Changing an antibody's interface with galectin-12

A tryptophan sits in a loop of human galectin-12, beside strands that carry arginine, lysine and histidine. This surface of the galectin domain is the target for an antibody Fv, whose two chains are VH and VL. Nothing here is measured: structures and effects on binding alike are computed predictions.

Target sequence: CSHALPQGLSPGQVIIVRGLVLQEPKHFTVSLRDQAAHAPVTLRASFADRTLAWISRWGQKKLISAPFLFYPQRFFEVLLLFQEGGLKLALNGQGLGATSMNQQALEQLRELRISGSVQLYCVHS

Starting Fv: VH: QVQLVQSGAEVKKPGASVKVSCKAFGYTSPDDFDHWVRQAPGQGLEWVGWIFQDNGGTNYAQKFQGRVTMTRDTSISTAYMELSRLRSDDTAVYYCARETADLTGADIWGQGTMVTVSS VL: DIQMTQSPSSVSASVGDRVTIACRASESISNYLNWYQQRPGKAPQLLIYAASNLQSGVPSRFSGSGSGTDFTLTINSLQPEDFATYYCQQYDGSSYTFGGGTKLEIK

Predicted starting complex, target first:
């Protein structure tokens, strides 16, 4: 599943993803990709050990030290807040972490891609 | 079921390089990491590094920075580890291991590739 | 890098015994710790993930506990096939490191 970002992103913008975790979830990802399909940031949720990770396009992986609040057959709302110098993540209104991304990289983003063990109802930007 | 099959044993002289391959059979995901882990005879396990399948990005243990290069060819589901400027203490079995996106630890291992460095 | 210290380095035990292996991290790793079993001449196999969860197909005589810096693998009622080397491994994201291993030998 993908959602176009024809003008990229700038500070103050918000993306809201609403969906449902499937019955036997394995993993899902939310990635932001530029026109060349490079993903400067990916959020990965892994259900077997209940971990959240930020993954950069250079392969760096950082575990998010926050509660894993995704559950089988439960609705969720992920909010991505874009700020000068970075991106913040919230789940159901609760802040879960942040990662750095420069303004030029934000403006070059063209696609939000979501895949894995979720069903999407709404992507609002 | 994913199965990892590695290339065969290698004998090398000091100063040479070796490239070990690891081919995946079965389901794979671009969200997986491939790890390389080595074990010298009679010794413990030592992590060498990982490569992320989606973007080819790598992270190497400090000890191997500058001597190791990890790559992958997604079209044939194969990961590679190349170690250069070999020394006798690089003699070891080299394993590839798959960290599936479903579980952050490495849960699927190749059979190992013996690399012997002798003068 | 996070250092992992295993103890003891070896243990001699009999079939039916209860064996406990310890692993300590140099800084908190929450519960991001795996245990592996390696039989002679074989690749390691995952036994326990996230400190306490048994991997599919692992007998219930294996258990893991701990969080933060101190972790324990316990084998109840040791069986002949359990004679192997055991490794803990942290997966805190920036790098992976293994403990030095614990060799379990038959008495």

Numbering runs sequentially along each chain, without an antibody numbering scheme. Antibody residues are labelled VH or VL, and unlabelled ones, such as that tryptophan, Trp58, belong to the target. Each variant is compared with the parent sequence, meaning the best design so far.

1. VH L103S, in CDR-H3, is predicted to be strongly deleterious. Leucine rests against Ala48 and Asp49 in a target loop, whereas serine only grazes Ala48. Lost nonpolar packing is a likely cause, though backbone hydrogen bonds around CDR-H2 also rearrange.

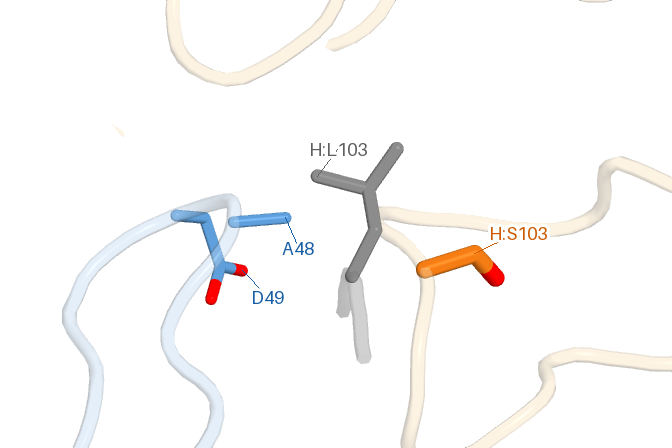
VH L103S beside Ala48 and Asp49, with the old side chain gray, the new one orange and target residues blue. Throughout, dashed lines are the polar contacts of just the one model drawn; the text counts only contacts that most of the models share.

2. VL Y96N, in CDR-L3, is predicted to be neutral. Tyrosine hydrogen-bonds to Lys61, while the shorter asparagine makes no lasting contact. That bond may be dispensable, or new ones from VH Ser29 to His27 and VH Asp31 to Thr29 may compensate. The parent sequence keeps tyrosine.

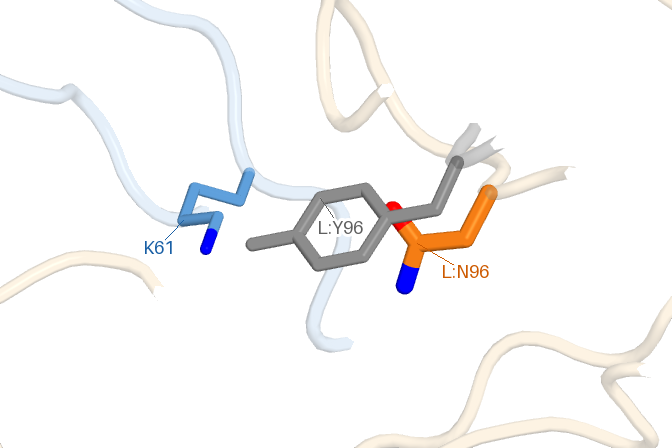
VL Y96N with Lys61.

3. With VH A101H, predicted binding is much weaker. This CDR-H3 alanine tucks against His27 and Arg44 while its backbone hydrogen-bonds to Ser46. The variant has no reliable modelled placement, perhaps because an imidazole ring is too bulky for that space.

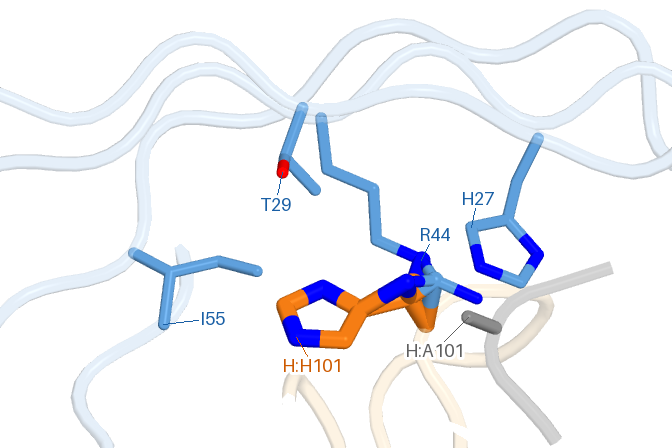
VH A101H among His27, Thr29, Arg44 and Ile55.

4. VH F33V/D54Y/D102N is predicted to destabilize the complex severely. In the parent sequence, VH Phe33 lies against Arg44, Ile55 and Lys61, VH Asp54 forms a salt bridge with Arg33, and VH Asp102 engages Lys26, His27 and the Ala48 backbone. The variant's position is uncertain. Removing a ring and two negative charges from this basic surface plausibly hurts, but their effects cannot be separated.

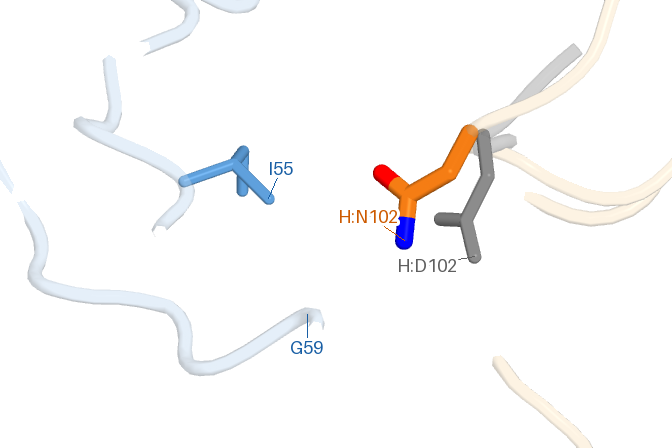
VH D102N with Ile55 and Gly59, the old binder overlaid on the new pose.

5. VH F33Q, alone in CDR-H1, is predicted to be highly deleterious. No dependable docking emerges, so glutamine's contacts are unknown. A flexible amide probably cannot replace a flat ring against Ile55 and the hydrocarbon stems of Arg44 and Lys61.

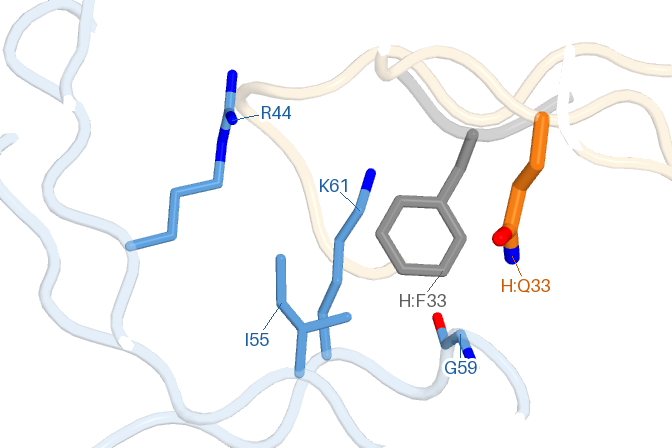
VH F33Q with Arg44, Ile55, Gly59 and Lys61.

6. VH W50D, in CDR-H2, is predicted to be beneficial and enters the parent sequence. Tryptophan hydrogen-bonds to the Gly59 backbone and leans on Lys61, but aspartate holds no persistent contact. VH Leu103 also loses touch with Asp49. The contacts do not explain the gain, although a negative charge near Lys61 might help.

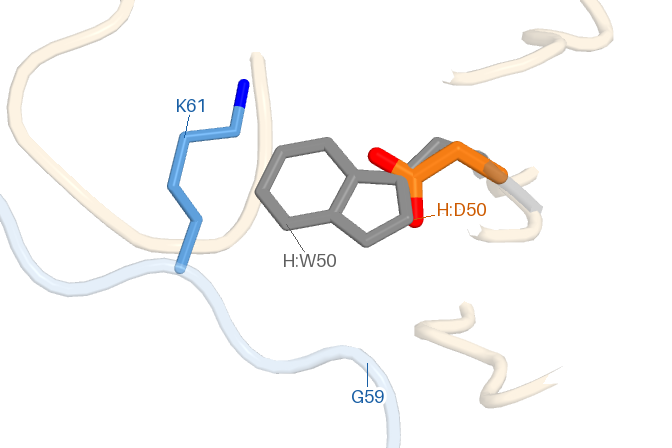
VH W50D beside Gly59 and Lys61.

7. Predicted binding is weaker with VH T104Y. This CDR-H3 threonine hydrogen-bonds to Asp49 and Thr51. Tyrosine keeps the backbone bond to Asp49, bonds to Arg44 and spreads across the neighboring strands, but threonine's side-chain bonds disappear, as does the one from VL Tyr91 to Asp49. That polar network seems worth more than broader coverage.

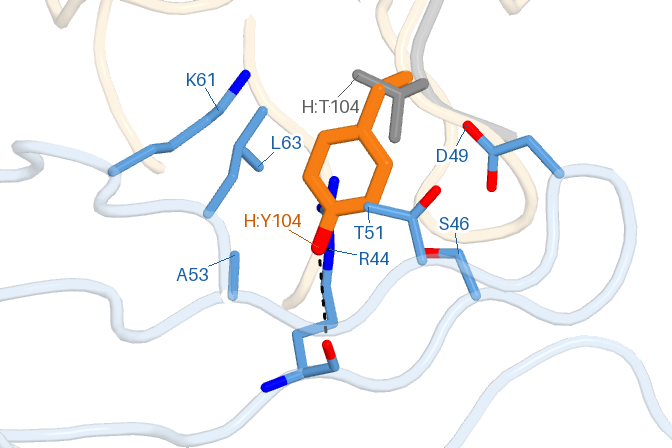
VH T104Y with Arg44, Ser46, Asp49, Thr51, Ala53, Lys61 and Leu63.

8. VH L103I leaves predicted binding essentially unchanged. Isoleucine meets Ala48 as leucine does, although VH Thr104 loses its bond to Thr51. A similarly sized aliphatic side chain appears acceptable, and leucine stays.

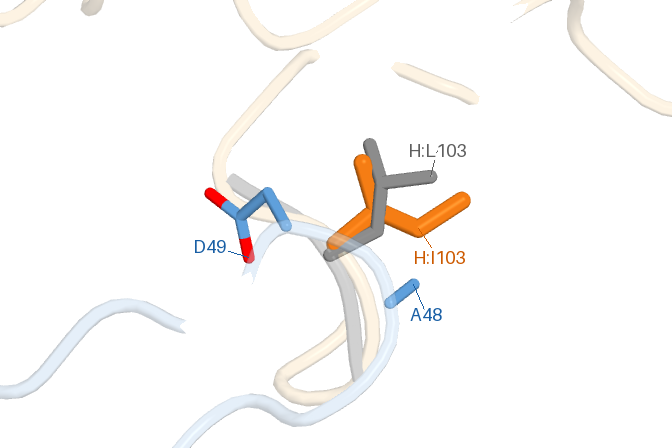
VH L103I beside Ala48 and Asp49.

9. VH N55E, in CDR-H2, is predicted to destabilize the complex. Asparagine hydrogen-bonds to the backbone of Ser56 and Arg57, while glutamate bonds to His38 and the Ala39 backbone instead. Other contacts shift too, including a new salt bridge from VH Asp50 to Lys61. Asparagine's length and ability to donate hydrogen bonds probably suit this spot better.

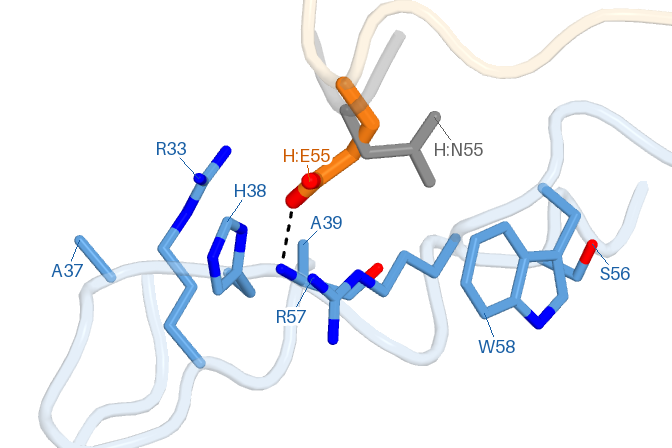
VH N55E near His38, Ala39, Ser56 and Arg57.

10. Combining VH P30T/T58S with VL D92R makes predicted binding stronger, and all three changes carry forward. VH position 30 has no stable contact either way, VH Ser58 retains the backbone-to-backbone bond with Trp58, and VL position 92 still only brushes Leu63. VH Asn55 gains a bond to the Ala39 backbone, which may contribute, but no single change can take the credit.

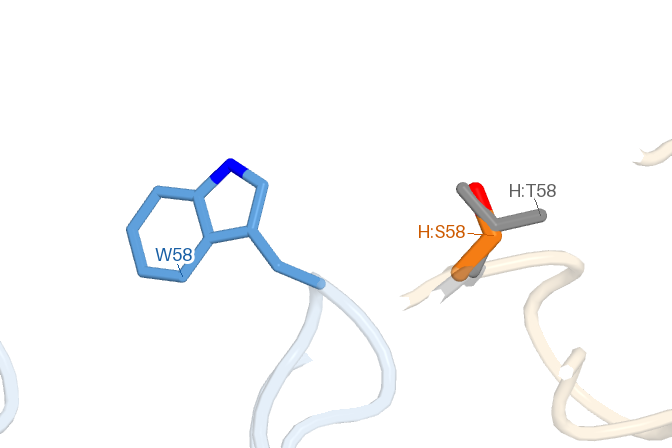
VH T58S beside Trp58.

11. VH A101P is predicted to stabilize the complex slightly, and joins the parent sequence. Proline preserves alanine's contacts with His27, Arg44 and Ser46. VH Thr104 gains a bond to Arg44, while VH Asp31 lets go of His27 and Thr29. The compact ring may stiffen CDR-H3 in a suitable shape.

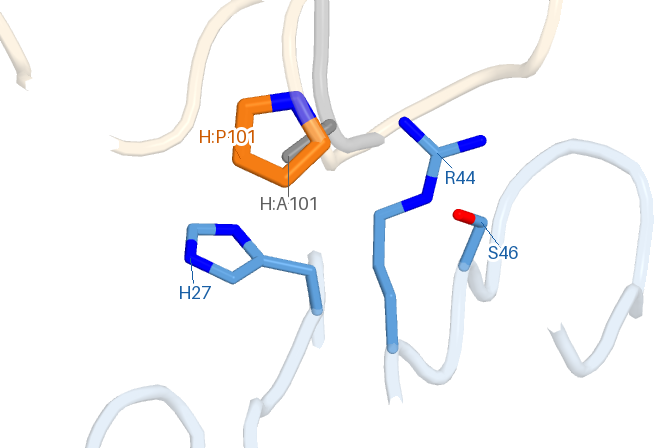
VH A101P with His27, Arg44 and Ser46.

12. For VH F33I/P101A with VL R92L, predicted binding is far weaker. The changes affect the ring on Ile55 and Lys61, the proline on His27 and Arg44, and a marginal contact with Leu63, and the resulting complex cannot be placed reliably. Since alanine and proline differ only slightly in variant 11, losing VH Phe33 is the leading suspect, though it is not isolated here.

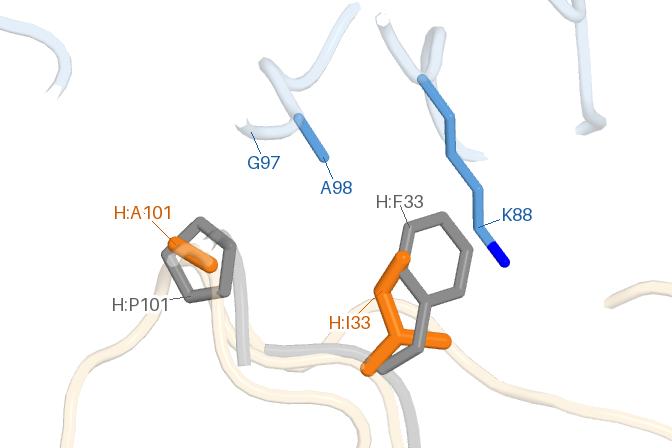
VH F33I/P101A with Lys88, Gly97 and Ala98, the old binder overlaid on the new pose.

13. VH F33G/E99Y/D102Q is predicted to be severely deleterious. It removes the same ring, the VH Glu99 charge that pairs with Arg44 and Lys61, and the acid beside Lys26 and His27. No trustworthy arrangement results. Lost packing and lost charge pairing could both be responsible.

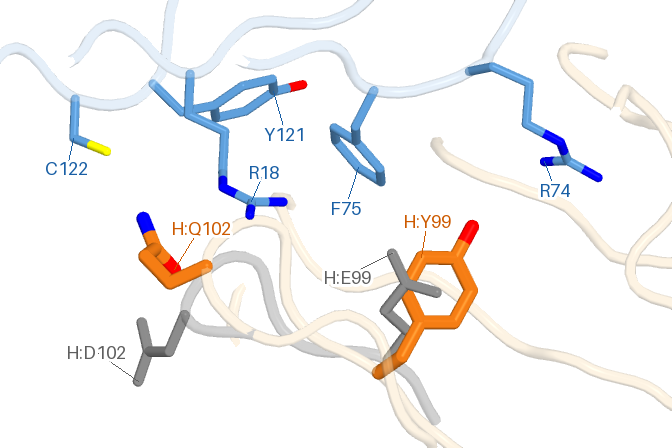
VH E99Y/D102Q with Arg18, Arg74, Phe75, Tyr121 and Cys122, the old binder overlaid on the new pose.

14. VH N55L is predicted to destabilize the complex greatly. Asparagine now bonds to the backbone of Ala39, Ser56 and Arg57, which leucine's similarly sized but nonpolar side chain cannot do. The variant's contacts are uncertain, but together with the glutamate result this suggests a preference for a short amide.

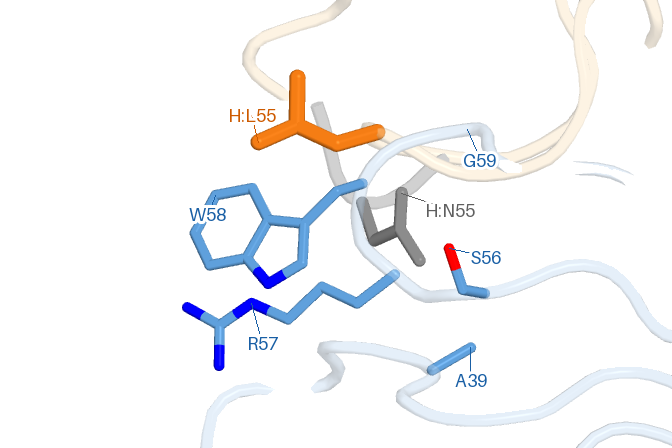
VH N55L with Ala39 and Ser56 through Gly59.

15. VH F52Y/G57A/L103I gives weaker predicted binding. VH Tyr52 still meets Ile55, and VH Ile103 still meets Ala48. VH Ala57 presses on Trp58, where glycine only skims the loop, and VH Asn55 loses its hold on Ser56 and Arg57. Because isoleucine alone is neutral in variant 8, the two CDR-H2 changes are the likelier source.

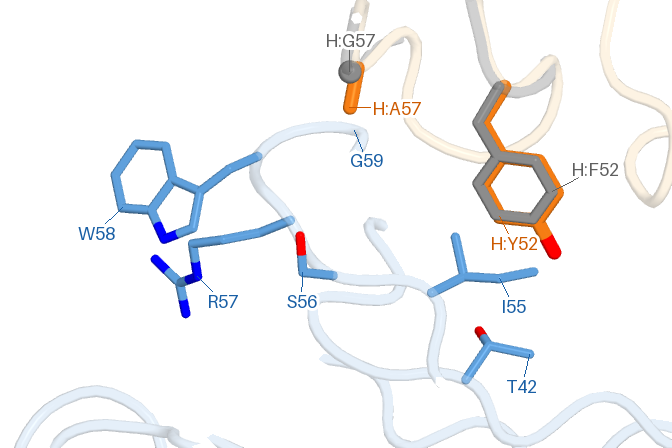
VH F52Y/G57A with Thr42 and Ile55 through Gly59.

16. VH L103Y is predicted to be strongly deleterious. Tyrosine reaches Asp49 as well as leucine's partner Ala48, but VH Thr104 loses its bonds to Arg44 and Thr51, and VL Tyr91 leaves Leu63. The larger ring may push its neighbors out of position.

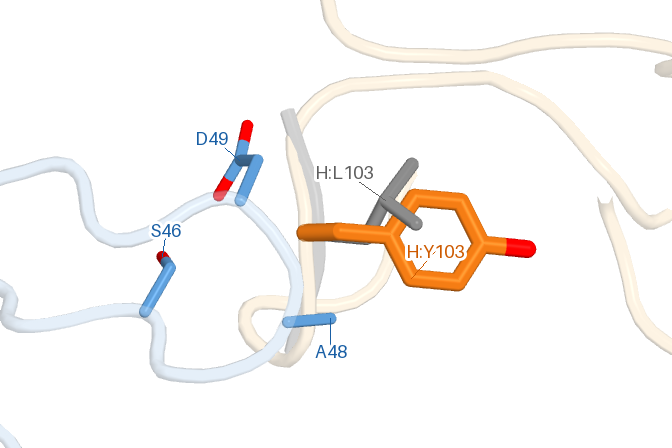
VH L103Y with Ser46, Ala48 and Asp49.

The best design overall is variant 11, carrying VH P30T/W50D/T58S/A101P and VL D92R. Its predicted binding is much stronger than that of the starting Fv, and its interface is modelled with confidence.

Final Fv: VH: QVQLVQSGAEVKKPGASVKVSCKAFGYTSTDDFDHWVRQAPGQGLEWVGDIFQDNGGSNYAQKFQGRVTMTRDTSISTAYMELSRLRSDDTAVYYCARETPDLTGADIWGQGTMVTVSS VL: DIQMTQSPSSVSASVGDRVTIACRASESISNYLNWYQQRPGKAPQLLIYAASNLQSGVPSRFSGSGSGTDFTLTINSLQPEDFATYYCQQYRGSSYTFGGGTKLEIK

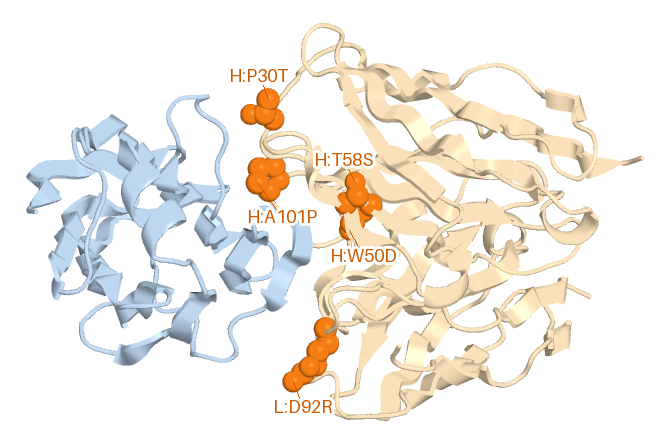
The final complex, with the target pale blue, the binder pale orange and side chains that differ from the start as orange spheres.

The predictions favor a binder that meets this basic surface with both acids and aromatic packing. VH Glu99 pairs with Arg44 and Lys61, VH Asp54 pairs with Arg33, and VH Asp102 sits by Lys26 and His27, though none is tested alone. VH Phe33 and VH Phe52 cover Ile55, and every variant lacking the former has much weaker predicted binding. VL tyrosines complete the interface around Asp49, Thr51 and Leu63.

Elsewhere, the predictions favor close fit: a short amide at VH 55, proline or alanine at VH 101, a medium aliphatic side chain at VH 103, and threonine's small hydroxyl-bearing side chain at VH 104. Aspartate is preferred to tryptophan at VH 50. They argue against aromatic bulk at VH 101, 103 or 104, against shrinking VH 103 to serine, and against trading well-placed hydrogen bonds for a larger contact surface.